Nanobody design against an Alphaproteobacteria toxin

The target is a toxin from Alphaproteobacteria: MPAEERYSLRLTPQAEDDMEEIWLHGVAEWSPEQADRYIDGITAVFDLLCAMPGIARERPEFNPPVRIHPSGAHLIIYRTIGVRLDVLRVLGGRQNWPILLEVLE

The starting nanobody, numbered sequentially along its chain, is: ELQLVESGGGLVQAGGSLTVSCAASGDISSIKKMGWSRQAPGKERELVAEIYFFGLILYADTVKGRFTISRDNAKNTLYLQMNSLKPEDTAMYYCAANDRYGDDPYEHWGQGTQVTVSG

Folding the sequences together gives this model.
Amino acid sequence: MPAEERYSLRLTPQAEDDMEEIWLHGVAEWSPEQADRYIDGITAVFDLLCAMPGIARERPEFNPPVRIHPSGAHLIIYRTIGVRLDVLRVLGGRQNWPILLEVLE
Amino acid sequence: ELQLVESGGGLVQAGGSLTVSCAASGDISSIKKMGWSRQAPGKERELVAEIYFFGLILYADTVKGRFTISRDNAKNTLYLQMNSLKPEDTAMYYCAANDRYGDDPYEHWGQGTQVTVSG
């Protein structure tokens, strides 16, 4: 039977840097309070993905294959390993993310 | 040198609430995550809650829904609001910090503040 527990969340070092950059940019452009709310939006999507990791299709054109799900102005790039959900990157929708994903290998 | 000082512990009846605080000072610019751990007599220290510099918050299942971690960046102070307290929450509560993210063991610790839940 499937476990009642969600997937466990892990951010790669690159994803951690992405999130920090997003937060610092939000503080500079808006306010600490608005930056916190934007981050809360992203982390709520992390919770959704941990509960429903297959909500986005796997993209085999990337190596390793990844799944992509939006949050606000950003795309969450993730994959699963067993019952762990790895967030690989959190990239702006205007970034050239297909090229940036070529270096995940 | 980074210093962490907890305060706000005390005796409270079961079902009650208490907030503990952690003031950070010294070399605080490198902190990437902070958190609360607790240790009851004869038991291993357990992580209760943590907050990343960019705002990600994680809770232990045993406290989820009852405890709230928060921070005041202007005061460099971390808080843990504890509601619906149970006798099994009795422990020394420690503030901790790391200069990196992830699940590596915390390297910087305060002296702890005692929380005792009676009844």

All structures and binding outcomes here are computed, not measured.

The first candidate makes the change Tyr52Phe in the binder's CDR2, where the tyrosine only grazes target Glu16. With it, predicted binding is impaired. Phe52 rests against Glu16, and binder Asp103 gains a salt bridge to target Arg10, so the contacts do not explain the loss. The starting sequence remains the working design.

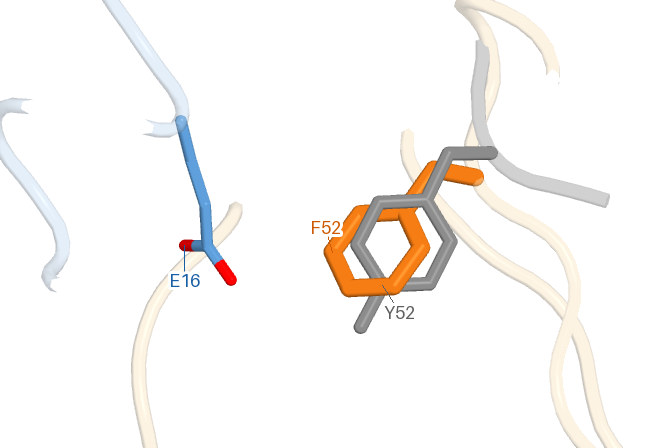
Tyr52Phe beside target Glu16, with the old side chain gray, the new one orange and target residues blue. The close-ups each come from a single predicted structure, whose polar contacts are dashed; a bond that most other predictions lack is treated as absent in the text.

Phe53Glu replaces a CDR2 ring that lies against target Glu20 and Trp23. With glutamate present, the binder's hold is predicted to loosen greatly. No reliable pose emerges, plausibly because the new acid repels Glu20.

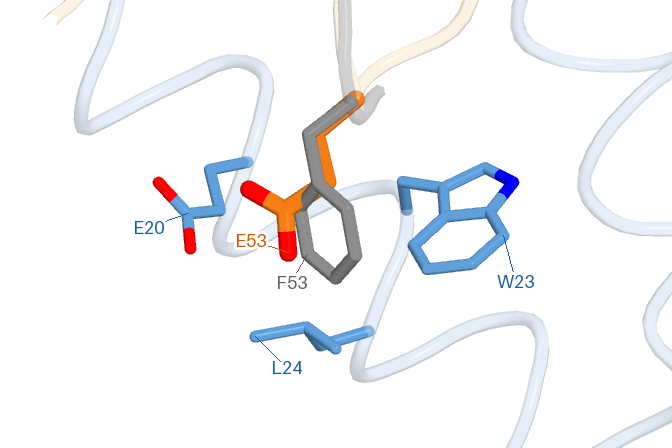
Phe53Glu laid onto the earlier pose, with target Glu20, Trp23 and Leu24.

Tyr101Arg alters a CDR3 residue that contacts target Glu16 and hydrogen-bonds to Glu20. After this change, the modelled binder holds on more loosely than the working design. Arg101 forms a salt bridge with target Asp17, which apparently cannot replace the tyrosine's packing and hydrogen bond.

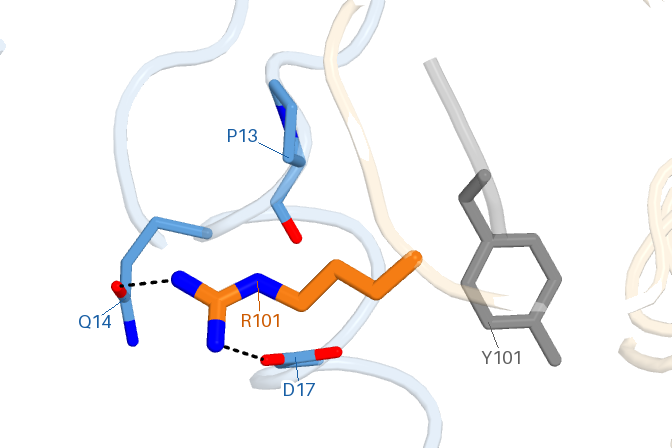
Tyr101Arg near target Pro13, Gln14 and Asp17, with the old binder laid onto the new pose.

The next candidate pairs Tyr101Arg with Asp103Ser, at a CDR3 position with no persistent target contact. If both are introduced, the prediction is weaker binding. Neither new residue settles on the target, although binder Lys32 gains a salt bridge to target Asp17. The missing tyrosine is again the likely cost.

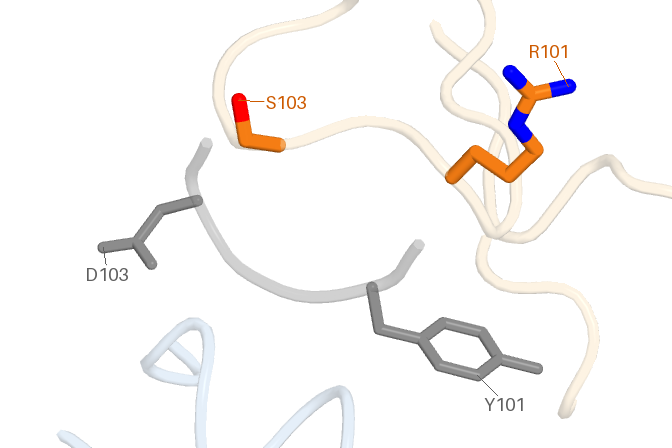
Tyr101Arg and Asp103Ser, with the old binder laid onto the new pose.

Asp99Leu removes another CDR3 acid that has no regular partner on the target. With leucine there, the predicted hold stays about the same. Binder Asp103 gains a salt bridge to target Arg10, but Leu99 itself remains unengaged, which may be why it matters little. The change is not kept.

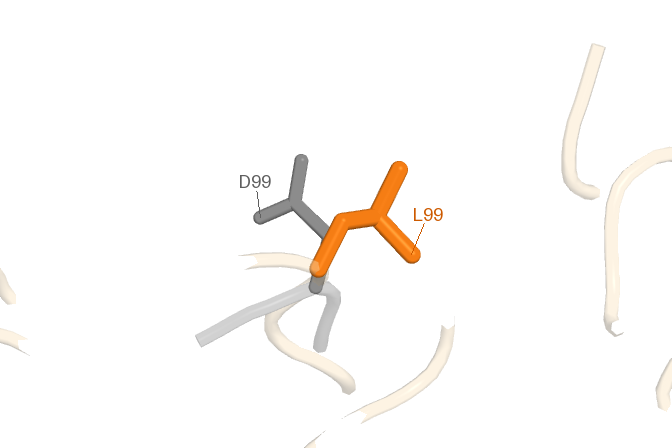
Asp99Leu in the binder.

Phe54Leu changes the CDR2 ring seated among target Leu11, Glu16, Met19, Glu20 and Trp23. Afterward, the binder is predicted to hold on far more loosely than the working design. It cannot be placed with confidence, suggesting that leucine, though hydrophobic, is a poor substitute for the broad, flat ring.

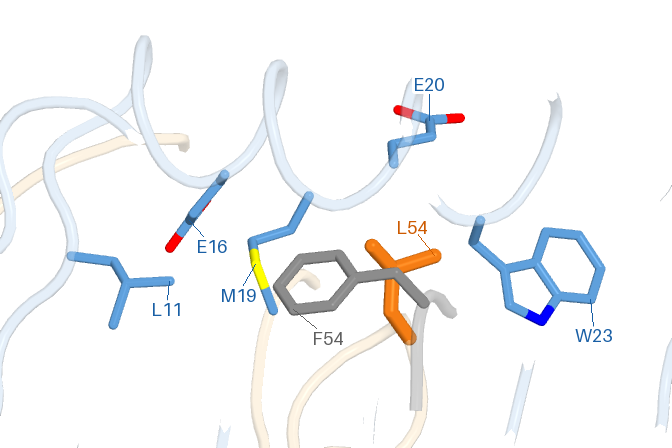
Phe54Leu among target Leu11, Glu16, Met19, Glu20 and Trp23.

Phe54Lys puts a flexible, charged chain in the same seat. If it is introduced, the computed verdict is severe impairment. Again there is no dependable pose. The nearby target acids probably cannot repay the lost ring packing and the cost of partly burying a charge.

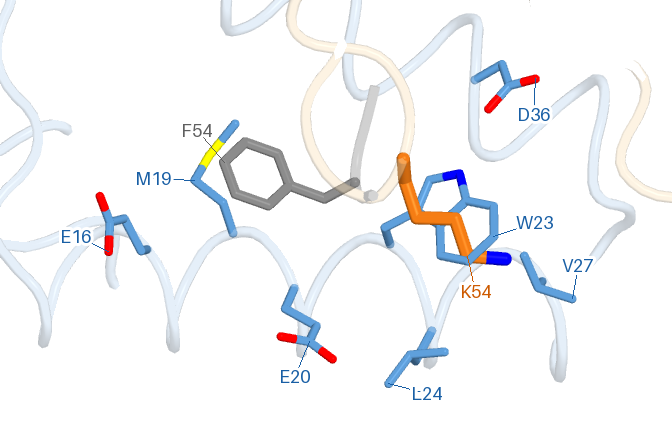
Phe54Lys laid onto the earlier pose, with target residues including Glu16, Met19, Glu20 and Trp23.

Gly55Leu adds a side chain where CDR2 just brushes target Ile39. With it present, the hold is expected to loosen sharply. The binder finds no convincing placement. Leucine may crowd the target, or the loop may need a backbone shape that favors glycine.

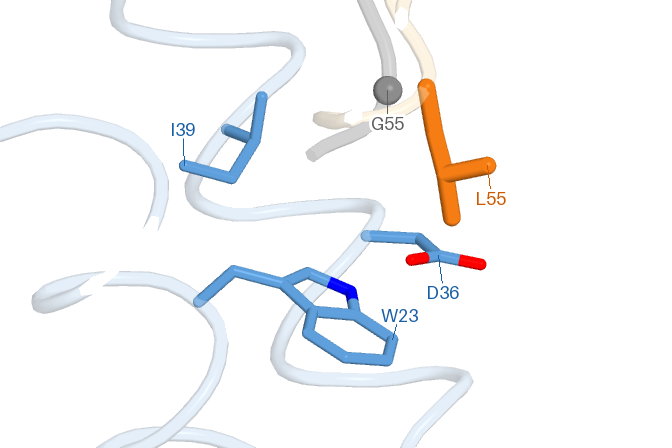
Gly55Leu near target Trp23, Asp36 and Ile39.

Ile57Lys changes a CDR2 residue that makes no lasting contact with the target. After the change, the modelled binder holds on more tightly than the working design. Lys57 reaches target Asp40, and the likely benefit is a salt bridge added without sacrificing other contacts. Ile57Lys joins the working design.

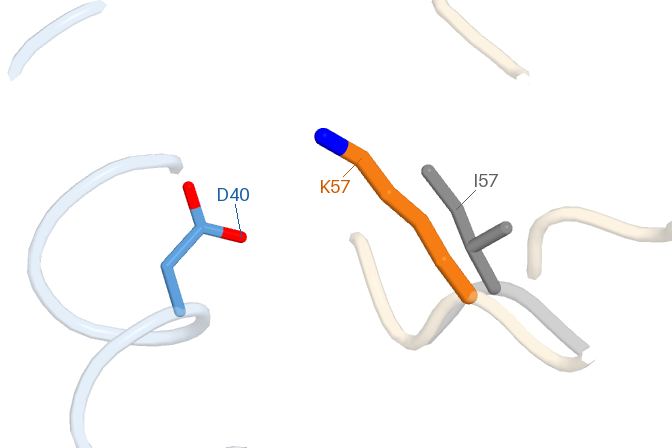
Ile57Lys with target Asp40.

Phe53His replaces the ring that now touches target Glu20, Trp23 and Leu24. If histidine is introduced, predicted binding suffers. His53 hydrogen-bonds to Glu20 and stays against Trp23, but leaves Leu24, while binder Arg71 loses its salt bridge to target Asp36. These losses seem to outweigh the gains, which include a hydrogen bond from binder Tyr52 to target Glu16.

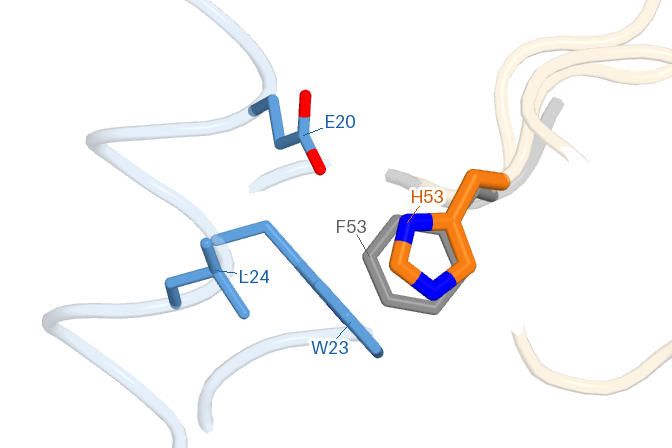
Phe53His with target Glu20, Trp23 and Leu24.

Another candidate combines Ile28Val, at a CDR1 position without stable target contact, and Leu56Met, where CDR2 meets target Leu11 and Thr43. With both present, the computed hold is about unchanged. Val28 remains unengaged. Met56 adds target Phe46 while binder Phe54 loses target Leu11, perhaps an even trade. The working design stays as it is.

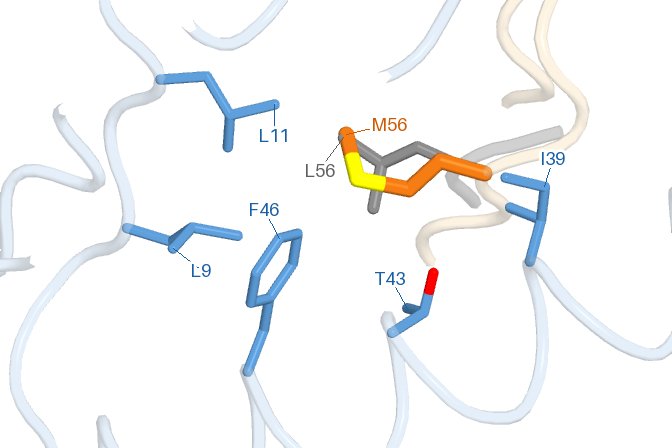
Leu56Met with target Leu9, Leu11, Ile39, Thr43 and Phe46.

Phe53His and Leu56Met are next made together, replacing the ring on target Glu20, Trp23 and Leu24 and the leucine on target Leu11 and Thr43. After both, the binder is predicted to hold on far more tightly than the working design. The pose shifts: His53 hydrogen-bonds to target Glu20, and Met56 lies against target Met19, Ile39 and Thr43. Target Glu16 gains a salt bridge from binder Lys33 and a hydrogen bond from binder Tyr52, although binder Arg71 again loses its salt bridge.

Histidine alone was unfavorable, and methionine alongside Ile28Val was neutral, so the two probably cooperate by letting the binder sit differently. Both join Ile57Lys in the working design.

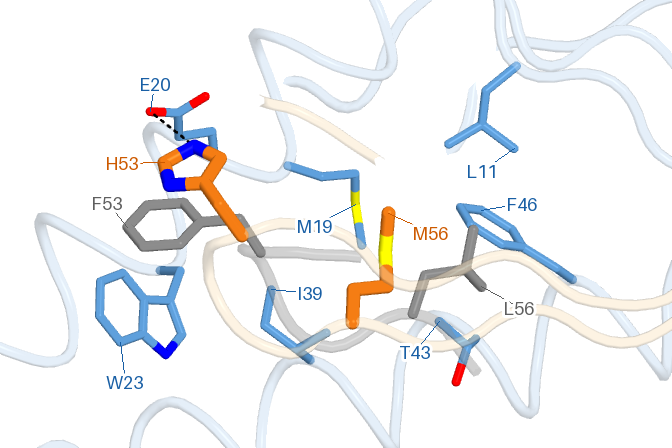
Leu56Met and Phe53His with target residues including Met19, Glu20, Trp23, Ile39 and Thr43.

On this background, Phe54Asn is paired with Tyr101Arg. Phe54 contacts target Met19, Glu20 and Trp23, while Tyr101 covers target Pro13, Glu16 and Asp17 and hydrogen-bonds to Glu20. If both changes are made, the predicted verdict is impairment. In a shifted pose, Asn54 touches Trp23 and hydrogen-bonds to Glu20, Arg101 pairs with Asp17, and binder His53 leaves Glu20. Lost aromatic packing may be responsible, but the share due to Phe54Asn is not isolated.

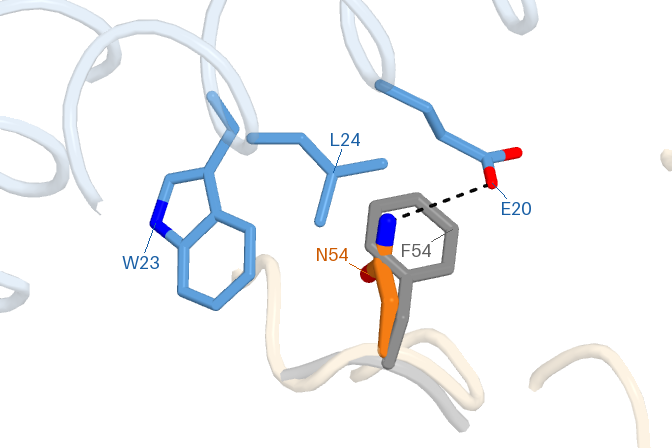
Phe54Asn near target Glu20, Trp23 and Leu24, with the old binder laid onto the new pose.

Tyr101Arg is then made alone, removing the same tyrosine from that acidic stretch of target helix. With arginine present, the modelled hold loosens. Arg101 finds no consistent partner, suggesting that the tyrosine's shape and hydroxyl matter more here than a complementary charge.

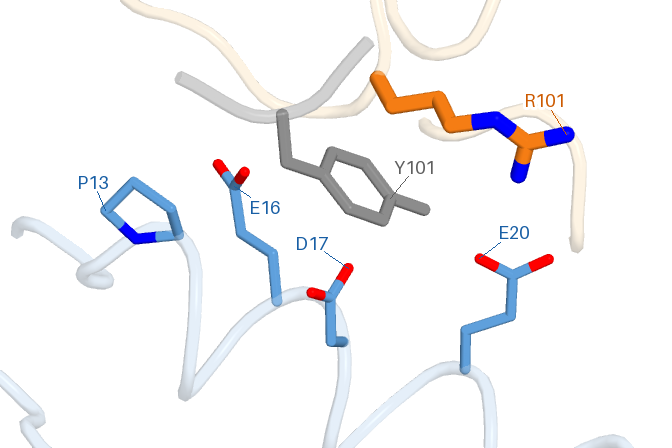
Tyr101Arg with target Pro13, Glu16, Asp17 and Glu20.

Tyr52Arg and Tyr101Lys replace both that CDR3 tyrosine and the CDR2 tyrosine that leans on and hydrogen-bonds to target Glu16. Afterward, the binder is expected to hold on far more loosely than the working design. Arg52 forms a salt bridge with Glu16, but Lys101 makes no lasting contact, and binder Lys32 and Lys33 lose their bridges to target Glu20 and Glu16. The added charge appears to displace existing pairings.

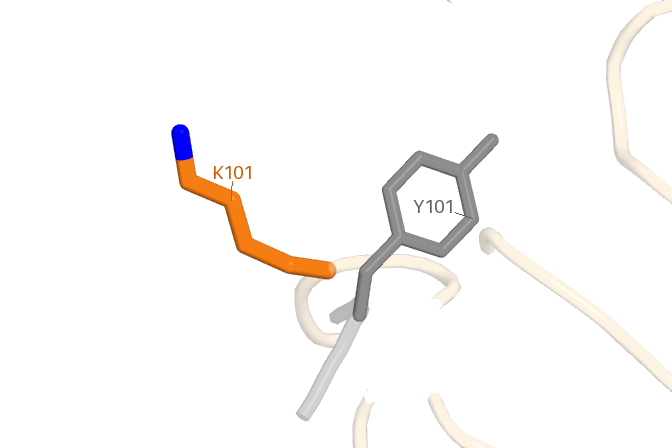
Tyr101Lys, with the old binder laid onto the new pose.

Tyr52Arg alone removes the ring beside target Glu16 while leaving binder Tyr101 in place. If it is introduced, predicted binding is greatly impaired. Arg52 again pairs with Glu16, and the same lysine bridges disappear, so this change suffices to disrupt them. Together with Tyr52Phe, this suggests that the position suits a neutral ring able to donate a hydrogen bond.

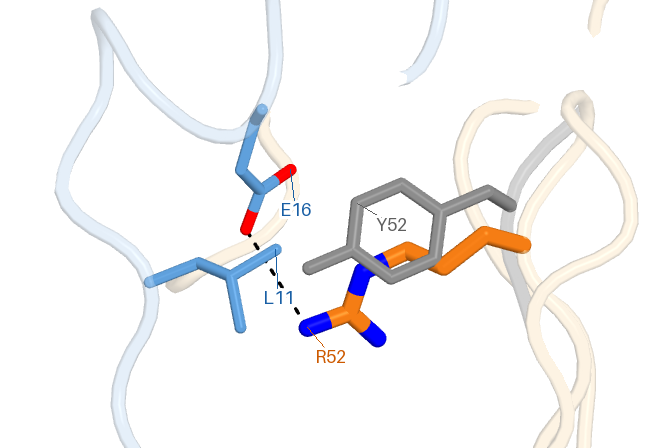
Tyr52Arg with target Leu11 and Glu16.

The best design carries Phe53His, Leu56Met and Ile57Lys. Its interface is confidently modelled, and its predicted binding is far better than that of the starting nanobody. Its sequence is: ELQLVESGGGLVQAGGSLTVSCAASGDISSIKKMGWSRQAPGKERELVAEIYHFGMKLYADTVKGRFTISRDNAKNTLYLQMNSLKPEDTAMYYCAANDRYGDDPYEHWGQGTQVTVSG

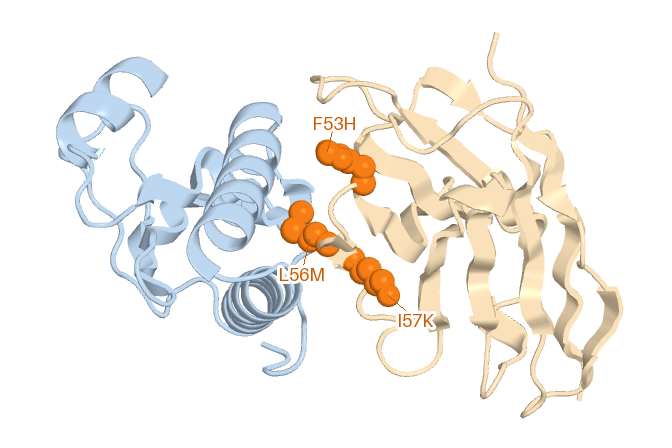
The final complex, with the target pale blue, the binder pale orange and the side chains that differ from the start as orange spheres.

The predictions favor a binder that meets the target's acidic helix with well-placed hydrogen-bond donors. Binder Lys33 and Tyr52 serve target Glu16, while binder Lys32, His53 and Tyr101 serve target Glu20. Beside them, CDR2 supplies hydrophobic packing: aromatic Phe54 on target Met19 and Trp23, flexible Met56 on target Met19, Ile39 and Thr43, and Leu58 on target Leu9, Leu11 and Thr43. His53 and Met56 are favored as a pair.

Lysine is also favored at binder position 57, although its bridge to target Asp40 is not among the final design's steady contacts. The binder's framework adds salt bridges from Asp61 to target Arg6 and from Lys64 to target Asp47, neither tested by a change.

The predictions argue against an acid at binder position 53, leucine or lysine at 54, bulk at Gly55, and replacing either Tyr52 or Tyr101. Acidic as this surface is, added positive charge is favored where it recruits an idle position, and disfavored where it replaces a ring already in contact.